Reshaping a minibinder against dethiobiotin synthetase BioD

The binder covered a surface near the C-terminus of BioD, the ATP-dependent dethiobiotin synthetase from Actinomycetes, where nonpolar side chains lay among exposed backbone groups and a few charges. All structures and binding outcomes here were computed, and none was measured.

Target sequence: MTARVVVVTGTSTGVGKTVVTAALAATATASTNGRVVVVKPVQTGTGDGSPGDAAVVHALTGCAVHELTTLDEPLAPDTAARRAGVSIPPVADHAHHIRDLAAHHDTVVVEGAGGLLVRLDAAGGTLLDLAVELAETLPVEVVVVTAAGLGTLNHTELTVDALRARGLEPAGLVIGSWPTEPDLAETCNLDDLPRVTGVPLIGVVPAGAGALARADFCAQAASWLLGF

Starting binder sequence: SSKDEKAIANFKKQMKFYELMSLETRKEAYKYFLKRQAKNLGLSSDDADKNIDDAVDSISDEEDLNEAILALLRKVLRRAARRRRRRRRRRR

Structure prediction before any mutation:
Amino acid sequence: MTARVVVVTGTSTGVGKTVVTAALAATATASTNGRVVVVKPVQTGTGDGSPGDAAVVHALTGCAVHELTTLDEPLAPDTAARRAGVSIPPVADHAHHIRDLAAHHDTVVVEGAGGLLVRLDAAGGTLLDLAVELAETLPVEVVVVTAAGLGTLNHTELTVDALRARGLEPAGLVIGSWPTEPDLAETCNLDDLPRVTGVPLIGVVPAGAGALARADFCAQAASWLLGF
Amino acid sequence: SSKDEKAIANFKKQMKFYELMSLETRKEAYKYFLKRQAKNLGLSSDDADKNIDDAVDSISDEEDLNEAILALLRKVLRRAARRRRRRRRRRR
Repeated sequence: MTARVVVVTGTSTGVGKTVVTAALAATATASTNGRVVVVKPVQTGTGDGSPGDAAVVHALTGCAVHELTTLDEPLAPDTAARRAGVSIPPVADHAHHIRDLAAHHDTVVVEGAGGLLVRLDAAGGTLLDLAVELAETLPVEVVVVTAAGLGTLNHTELTVDALRARGLEPAGLVIGSWPTEPDLAETCNLDDLPRVTGVPLIGVVPAGAGALARADFCAQAASWLLGF
Repeated sequence: SSKDEKAIANFKKQMKFYELMSLETRKEAYKYFLKRQAKNLGLSSDDADKNIDDAVDSISDEEDLNEAILALLRKVLRRAARRRRRRRRRRR
């Protein structure tokens, strides 16, 4: 029996990837009664003592989270590693680690760093390269987290096109932070995002979800995601 | 089962949000949902996907959409339960 792998990417930094990752993990835990693990291949920006995404996901869900590499400066992983003078694992090492986890779990949720094409290693390997490699031997679904407004149609279409160019059809789009009082553009984007991309909108996470207590987050998470 | 009841309850909550979308967009999201449920239950095929598409496309009235989609979901869940019972009776 092979675990499913859910790769969570975003159209840019700050679109809500971490909260969507947590929501997917909480939903999978509740629905499969099985073992769920979260992987954050590379975490940057921890030098000021801020909790990394792994700590946030664990606080919201109680799920085990593997944060494989951490870098102090709040920069793209390749850039942060070059500035620190350190070697970081190539994408192939991340693929190996995730395949090992998949042998012992029902669901593996992989959270990217920044956008789809952010460089995760010195050779220029990206989350896209990781997803393509994993898809060779595991059932991989790619979830694209997108903004409600500000440029979302353009950024989402570019991200979807990059996935399709490598033979990966996104499983769906998720709006990572839906405002309490949406404006006209945000409201129109509910229809326009699936229209311009051909990819269904399969989730909408309310703004502020990341501030919920674990019990409340886990009770609500499945209601934000369609069919997970 | 309690898992099936929870799935229905969660979907009902989501349907309220999807009422913000146009009828066409809602239909496409619901097709995705139904096909995903069928696939997760081992019921997917090209014919099953086409039957879902046709059933959803045949719904012309926005007032009837949510109840019609819930009825389709219940059919998928019932078919999966019957298949599980038949497979258990055949086990050796």

The 92-residue minibinder met the target with its first two helices and the loop between them. Below, residues numbered above 92 are the target's, and the rest are the binder's unless stated otherwise. Each mutant was compared with the template, the best design up to that point.

The complex with the p.Met21Arg mutant was predicted to be far weaker than the template's. From the loop, Met21 had rested against Leu190 and Leu201, whereas with arginine no reliable binding arrangement emerged. A charge was probably ill suited to this greasy patch.

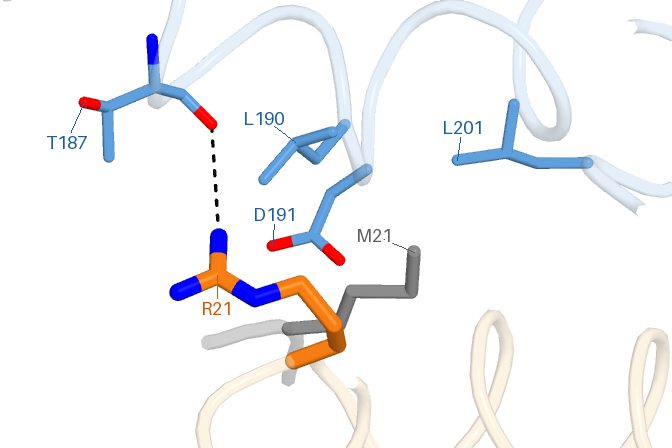
Close-up of p.Met21Arg near target Leu190, Asp191 and Leu201, with the old side chain gray, the new one orange and target residues blue. Throughout, dashed lines are the polar contacts of just the one model drawn; the description keeps to bonds found in a majority of the models.

Relative to the template, p.Glu28Gln was predicted to bind better, and it was carried forward. Glu28, in helix 2, had made no lasting contact. Glutamine lay against Pro200 and hydrogen-bonded to the Gly198 backbone, plausibly because an amide can donate to a carbonyl and a carboxylate cannot.

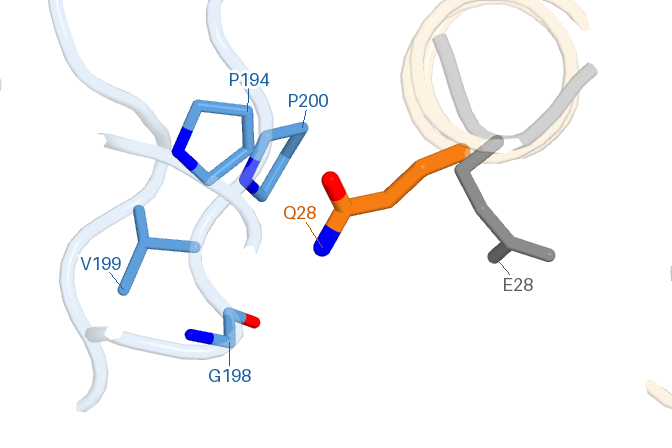
Position 28 in p.Glu28Gln, with target Gly198 and Pro200.

Together, p.Phe17Ile and p.Tyr18Asn in helix 1 reduced the computed affinity. Phe17 had covered Trp178 and Val204, while Tyr18 had touched Leu226 and hydrogen-bonded to the Leu201 backbone. Isoleucine met Leu226 instead, and asparagine only grazed Leu190. Either lost ring could have been responsible.

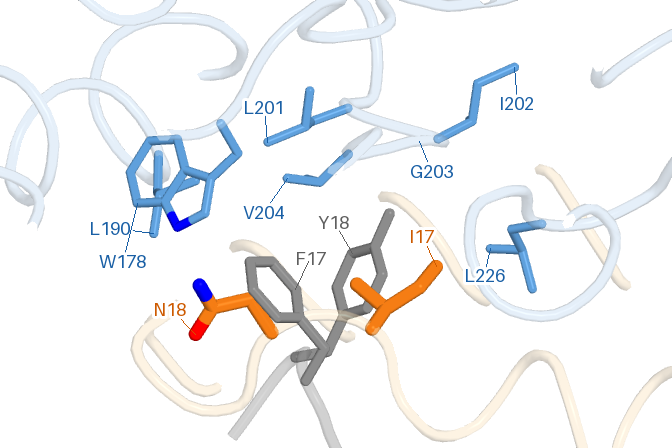
The p.Phe17Ile and p.Tyr18Asn edits, with target Trp178, Leu201, Val204 and Leu226.

With p.Lys3Gln and p.Tyr32Glu, the modelled interaction was severely undermined. Position 3, in helix 1, stayed marginal. Tyr32, in helix 2, had spanned Pro200, Ile202 and Leu226, but glutamate reached only Pro200, and Lys3 aside, neighbouring Arg36 lost its hydrogen bond to Gly227. Trading a ring for a charge on nonpolar surface seemed the likelier cause.

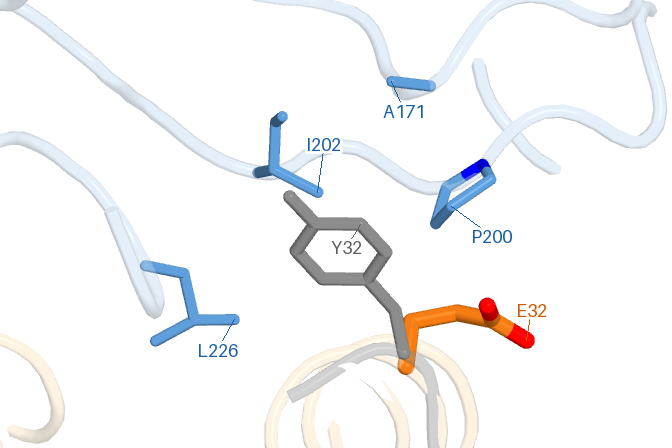
The p.Tyr32Glu edit, with target Pro200, Ile202 and Leu226.

The mutant carrying p.Phe11Trp, p.Leu20Phe and p.Phe33Asn was predicted to bind much less tightly. In helix 1, Trp11 kept the Leu226 contact, and Phe20 met Thr187 and Leu190 where leucine had only brushed Leu190. In helix 2, Asn33 retained Leu226 but gave up Gly227, and Gln28 came off Pro200. These contacts did not single out a cause.

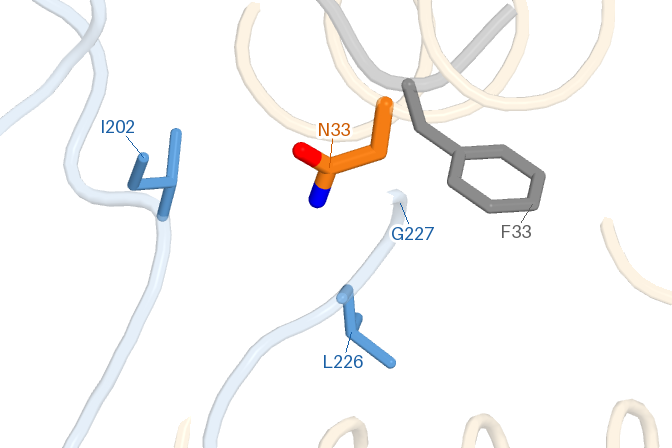
The p.Phe33Asn edit, with target Leu226 and Gly227.

Relative to the template, p.Phe33His with p.Arg36Lys was expected to bind better, and both helix 2 edits were kept. Histidine preserved a ring against Leu226 and hydrogen-bonded to the Gly227 backbone, which phenylalanine's side chain could not do. Lysine kept the salt bridge to Glu141, still close to the like charge of target Arg4, but lost arginine's hydrogen bond to Gly227 and contact with Phe228. Asn40 also gained a bond to Gly227. The new polar pairings may have helped, though neither edit was tested alone.

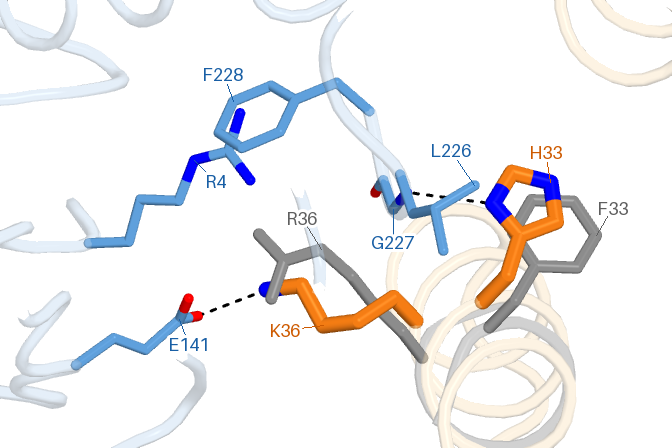
The p.Arg36Lys and p.Phe33His edits, with target Arg4, Glu141, Leu226 and Gly227.

The p.Gln28Glu reversion sharply reduced predicted affinity. The Gly198 hydrogen bond disappeared and Pro200 was scarcely reached. Since the two side chains are nearly the same shape, this pointed to the value of the neutral amide.

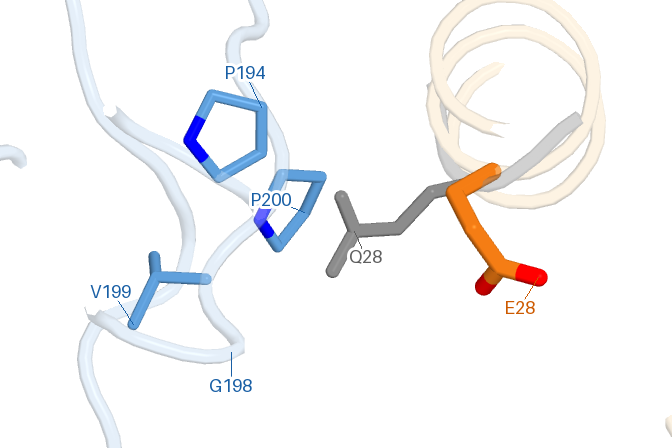
Position 28 in p.Gln28Glu, with target Gly198 and Pro200.

With p.Lys3Tyr, p.Gln28Tyr and p.Gln37Ser, the modelled interaction was essentially undisturbed, and the template was retained. Tyr3 settled against target Ser31, which lysine had only skimmed. Tyr28 kept the Gly198 bond and lay along Gly198, Val199 and Pro200, while Ser37, in helix 2, lost glutamine's bond to the Phe228 backbone. Gains and losses may have cancelled.

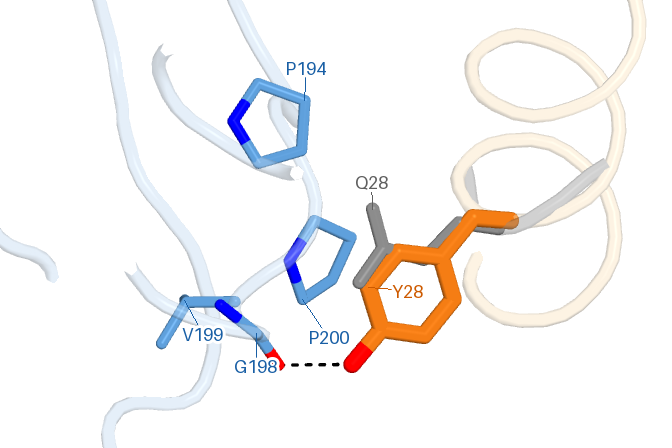
The p.Gln28Tyr edit, with target Gly198, Val199 and Pro200.

The p.Gln28Arg mutant was predicted to bind far less tightly. Arginine left Gly198 and Pro200 and merely brushed Pro194. It can donate hydrogen bonds, so donor chemistry alone was apparently insufficient; both charged residues tried here had failed to settle into the site.

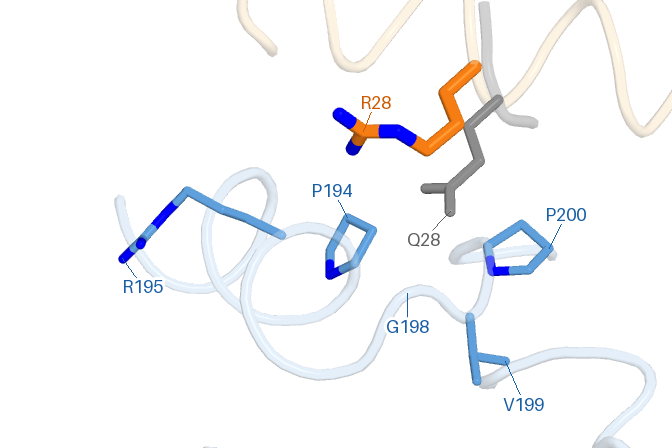
The p.Gln28Arg edit, with target Pro194, Gly198 and Pro200.

Compared with the template, p.Phe17Leu was expected to bind worse. Phenylalanine had reached Trp178, Leu190 and Val204, but leucine held only Val204, and Gln28 lost its Gly198 bond. The site seemed to need the breadth of a ring as well as hydrophobicity.

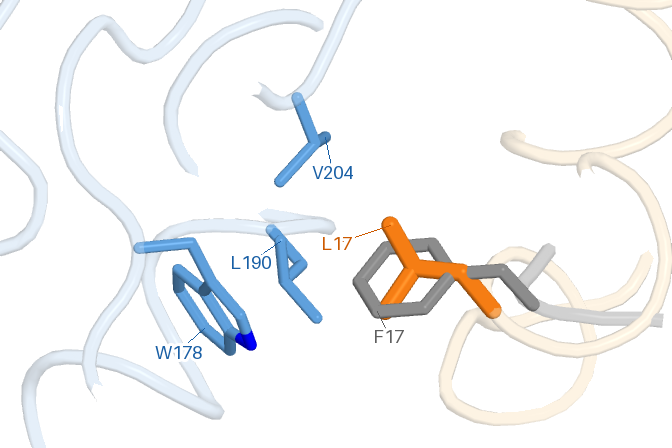
The p.Phe17Leu edit, with target Trp178, Leu190 and Val204.

In helix 1, p.Ala7Lys, p.Asn10Val and p.Leu20Lys enhanced the computed affinity, and all were carried forward. Position 7 made no stable contact before or after. Valine sat against Ala222, which asparagine had only grazed, and lysine kept leucine's contact with Leu190, presumably through its aliphatic stem. His33 shifted its packing from Leu226 to Gly227. The small nonpolar contact at Ala222 was a plausible benefit, but it was not isolated.

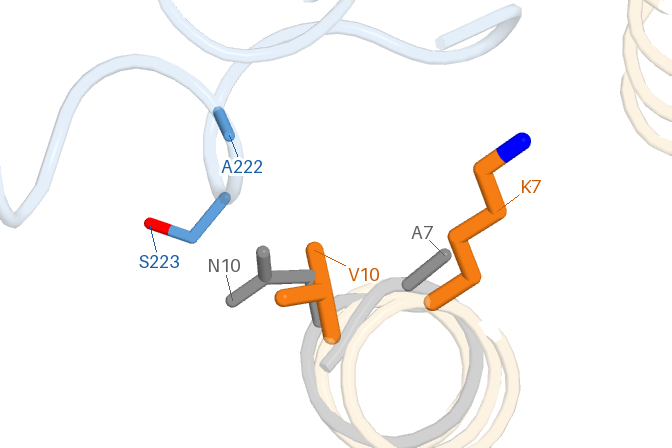
The p.Asn10Val and p.Ala7Lys edits, with target Ala222 and Ser223.

With p.Tyr18Phe, p.Thr25Asn and p.Ala29Leu, the modelled interaction was badly weakened. Phe18 still touched Leu226 but, lacking the hydroxyl, lost the Leu201 bond. In helix 2, Asn25 kept hydrogen bonding to Asp191 but lost threonine's contact with Pro194, and Leu29 pressed against Ile202 and Leu226 where alanine had hardly reached the surface. Met21 left Leu201 and Gln28 lost its hold, suggesting that the added bulk or the missing bond had unseated the neighbours.

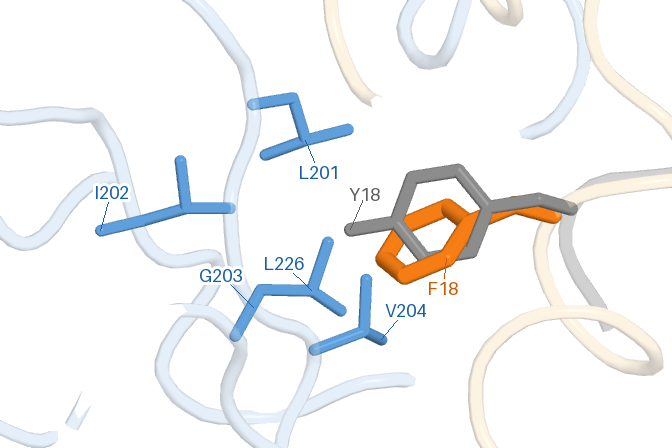
The p.Tyr18Phe edit, with target Leu201 and Leu226.

The mutant with p.Gln14Ser and p.Gln28Tyr was predicted to bind much less tightly. From helix 1, Gln14 had hydrogen-bonded to the backbone of Ala222 and Leu225 and touched Ser223 and Leu226; the shorter serine kept only Ser223. Tyr32 also lost Ala171 and Leu226. Tyr28 made the same contacts as in the earlier neutral mutant, so suspicion fell mainly on Ser14.

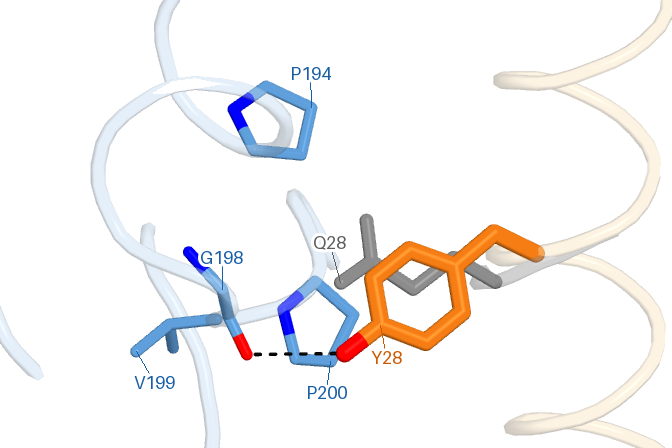
The p.Gln28Tyr edit, with target Pro194, Gly198, Val199 and Pro200.

Relative to the template, the combination of p.Val10Asn, p.Met21Leu and p.Gln37Leu was expected to bind far worse. Asn10 drew back from Ala222, Leu21 kept Leu190 but lost Leu201, and Leu37 lost the Phe228 bond. Branched leucine may have lacked methionine's reach, though any of these losses could have contributed.

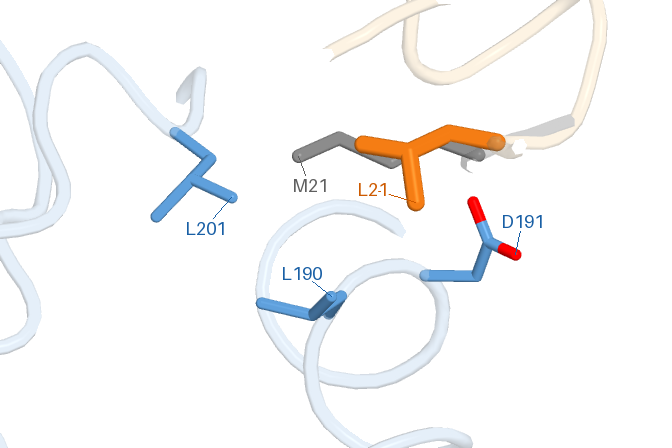
The p.Met21Leu edit, with target Leu190 and Leu201.

The p.Tyr18His and p.Ala29Leu pair reduced predicted affinity. His18 held neither Leu201 nor Leu226. Leu29 gained Leu226, but Met21 came away from both Leu190 and Leu201. Because Leu29 again accompanied a replacement of Tyr18, their effects could not be separated.

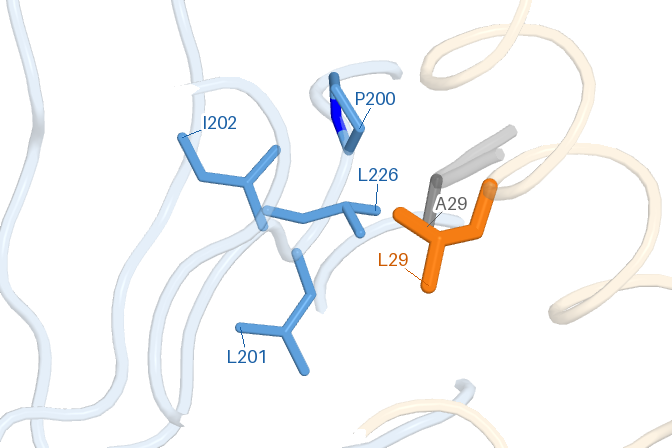
The p.Ala29Leu edit, with target Pro200, Leu201 and Leu226.

The best design overall carried p.Ala7Lys, p.Asn10Val, p.Leu20Lys, p.Glu28Gln, p.Phe33His and p.Arg36Lys. It was predicted to bind far better than the starting design, with a confidently modelled interface.

Final binder sequence: SSKDEKKIAVFKKQMKFYEKMSLETRKQAYKYHLKKQAKNLGLSSDDADKNIDDAVDSISDEEDLNEAILALLRKVLRRAARRRRRRRRRRR

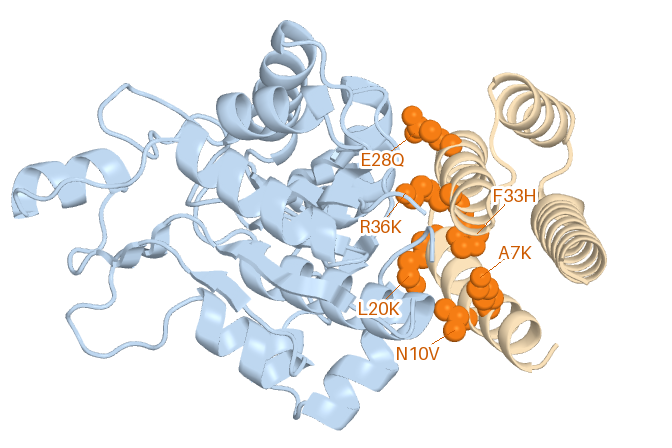
The final complex, with the target pale blue, the binder pale orange and side chains that differ from the start as orange spheres.

For this target, the predictions favored broad nonpolar contacts combined with hydrogen bonds to exposed backbone. Single edits gave the clearest support to phenylalanine at 17 over Trp178 and Val204, methionine at 21 against Leu190 and Leu201, and a neutral donor at 28 for Gly198, glutamine or perhaps tyrosine. Combined edits pointed to Gln14 and Tyr18 as backbone partners, Tyr32 across Pro200 and Ile202, a small nonpolar residue at 10, histidine at 33 beside Gly227 and lysine at 36 facing Glu141. Ser22 and Thr25 paired with Asp191 in the final model. The predictions argued against arginine at 21, either charge at 28 and smaller side chains at 17, and less certainly against shortening Gln14, replacing Tyr18, placing an acid at 32 or adding bulk at 29.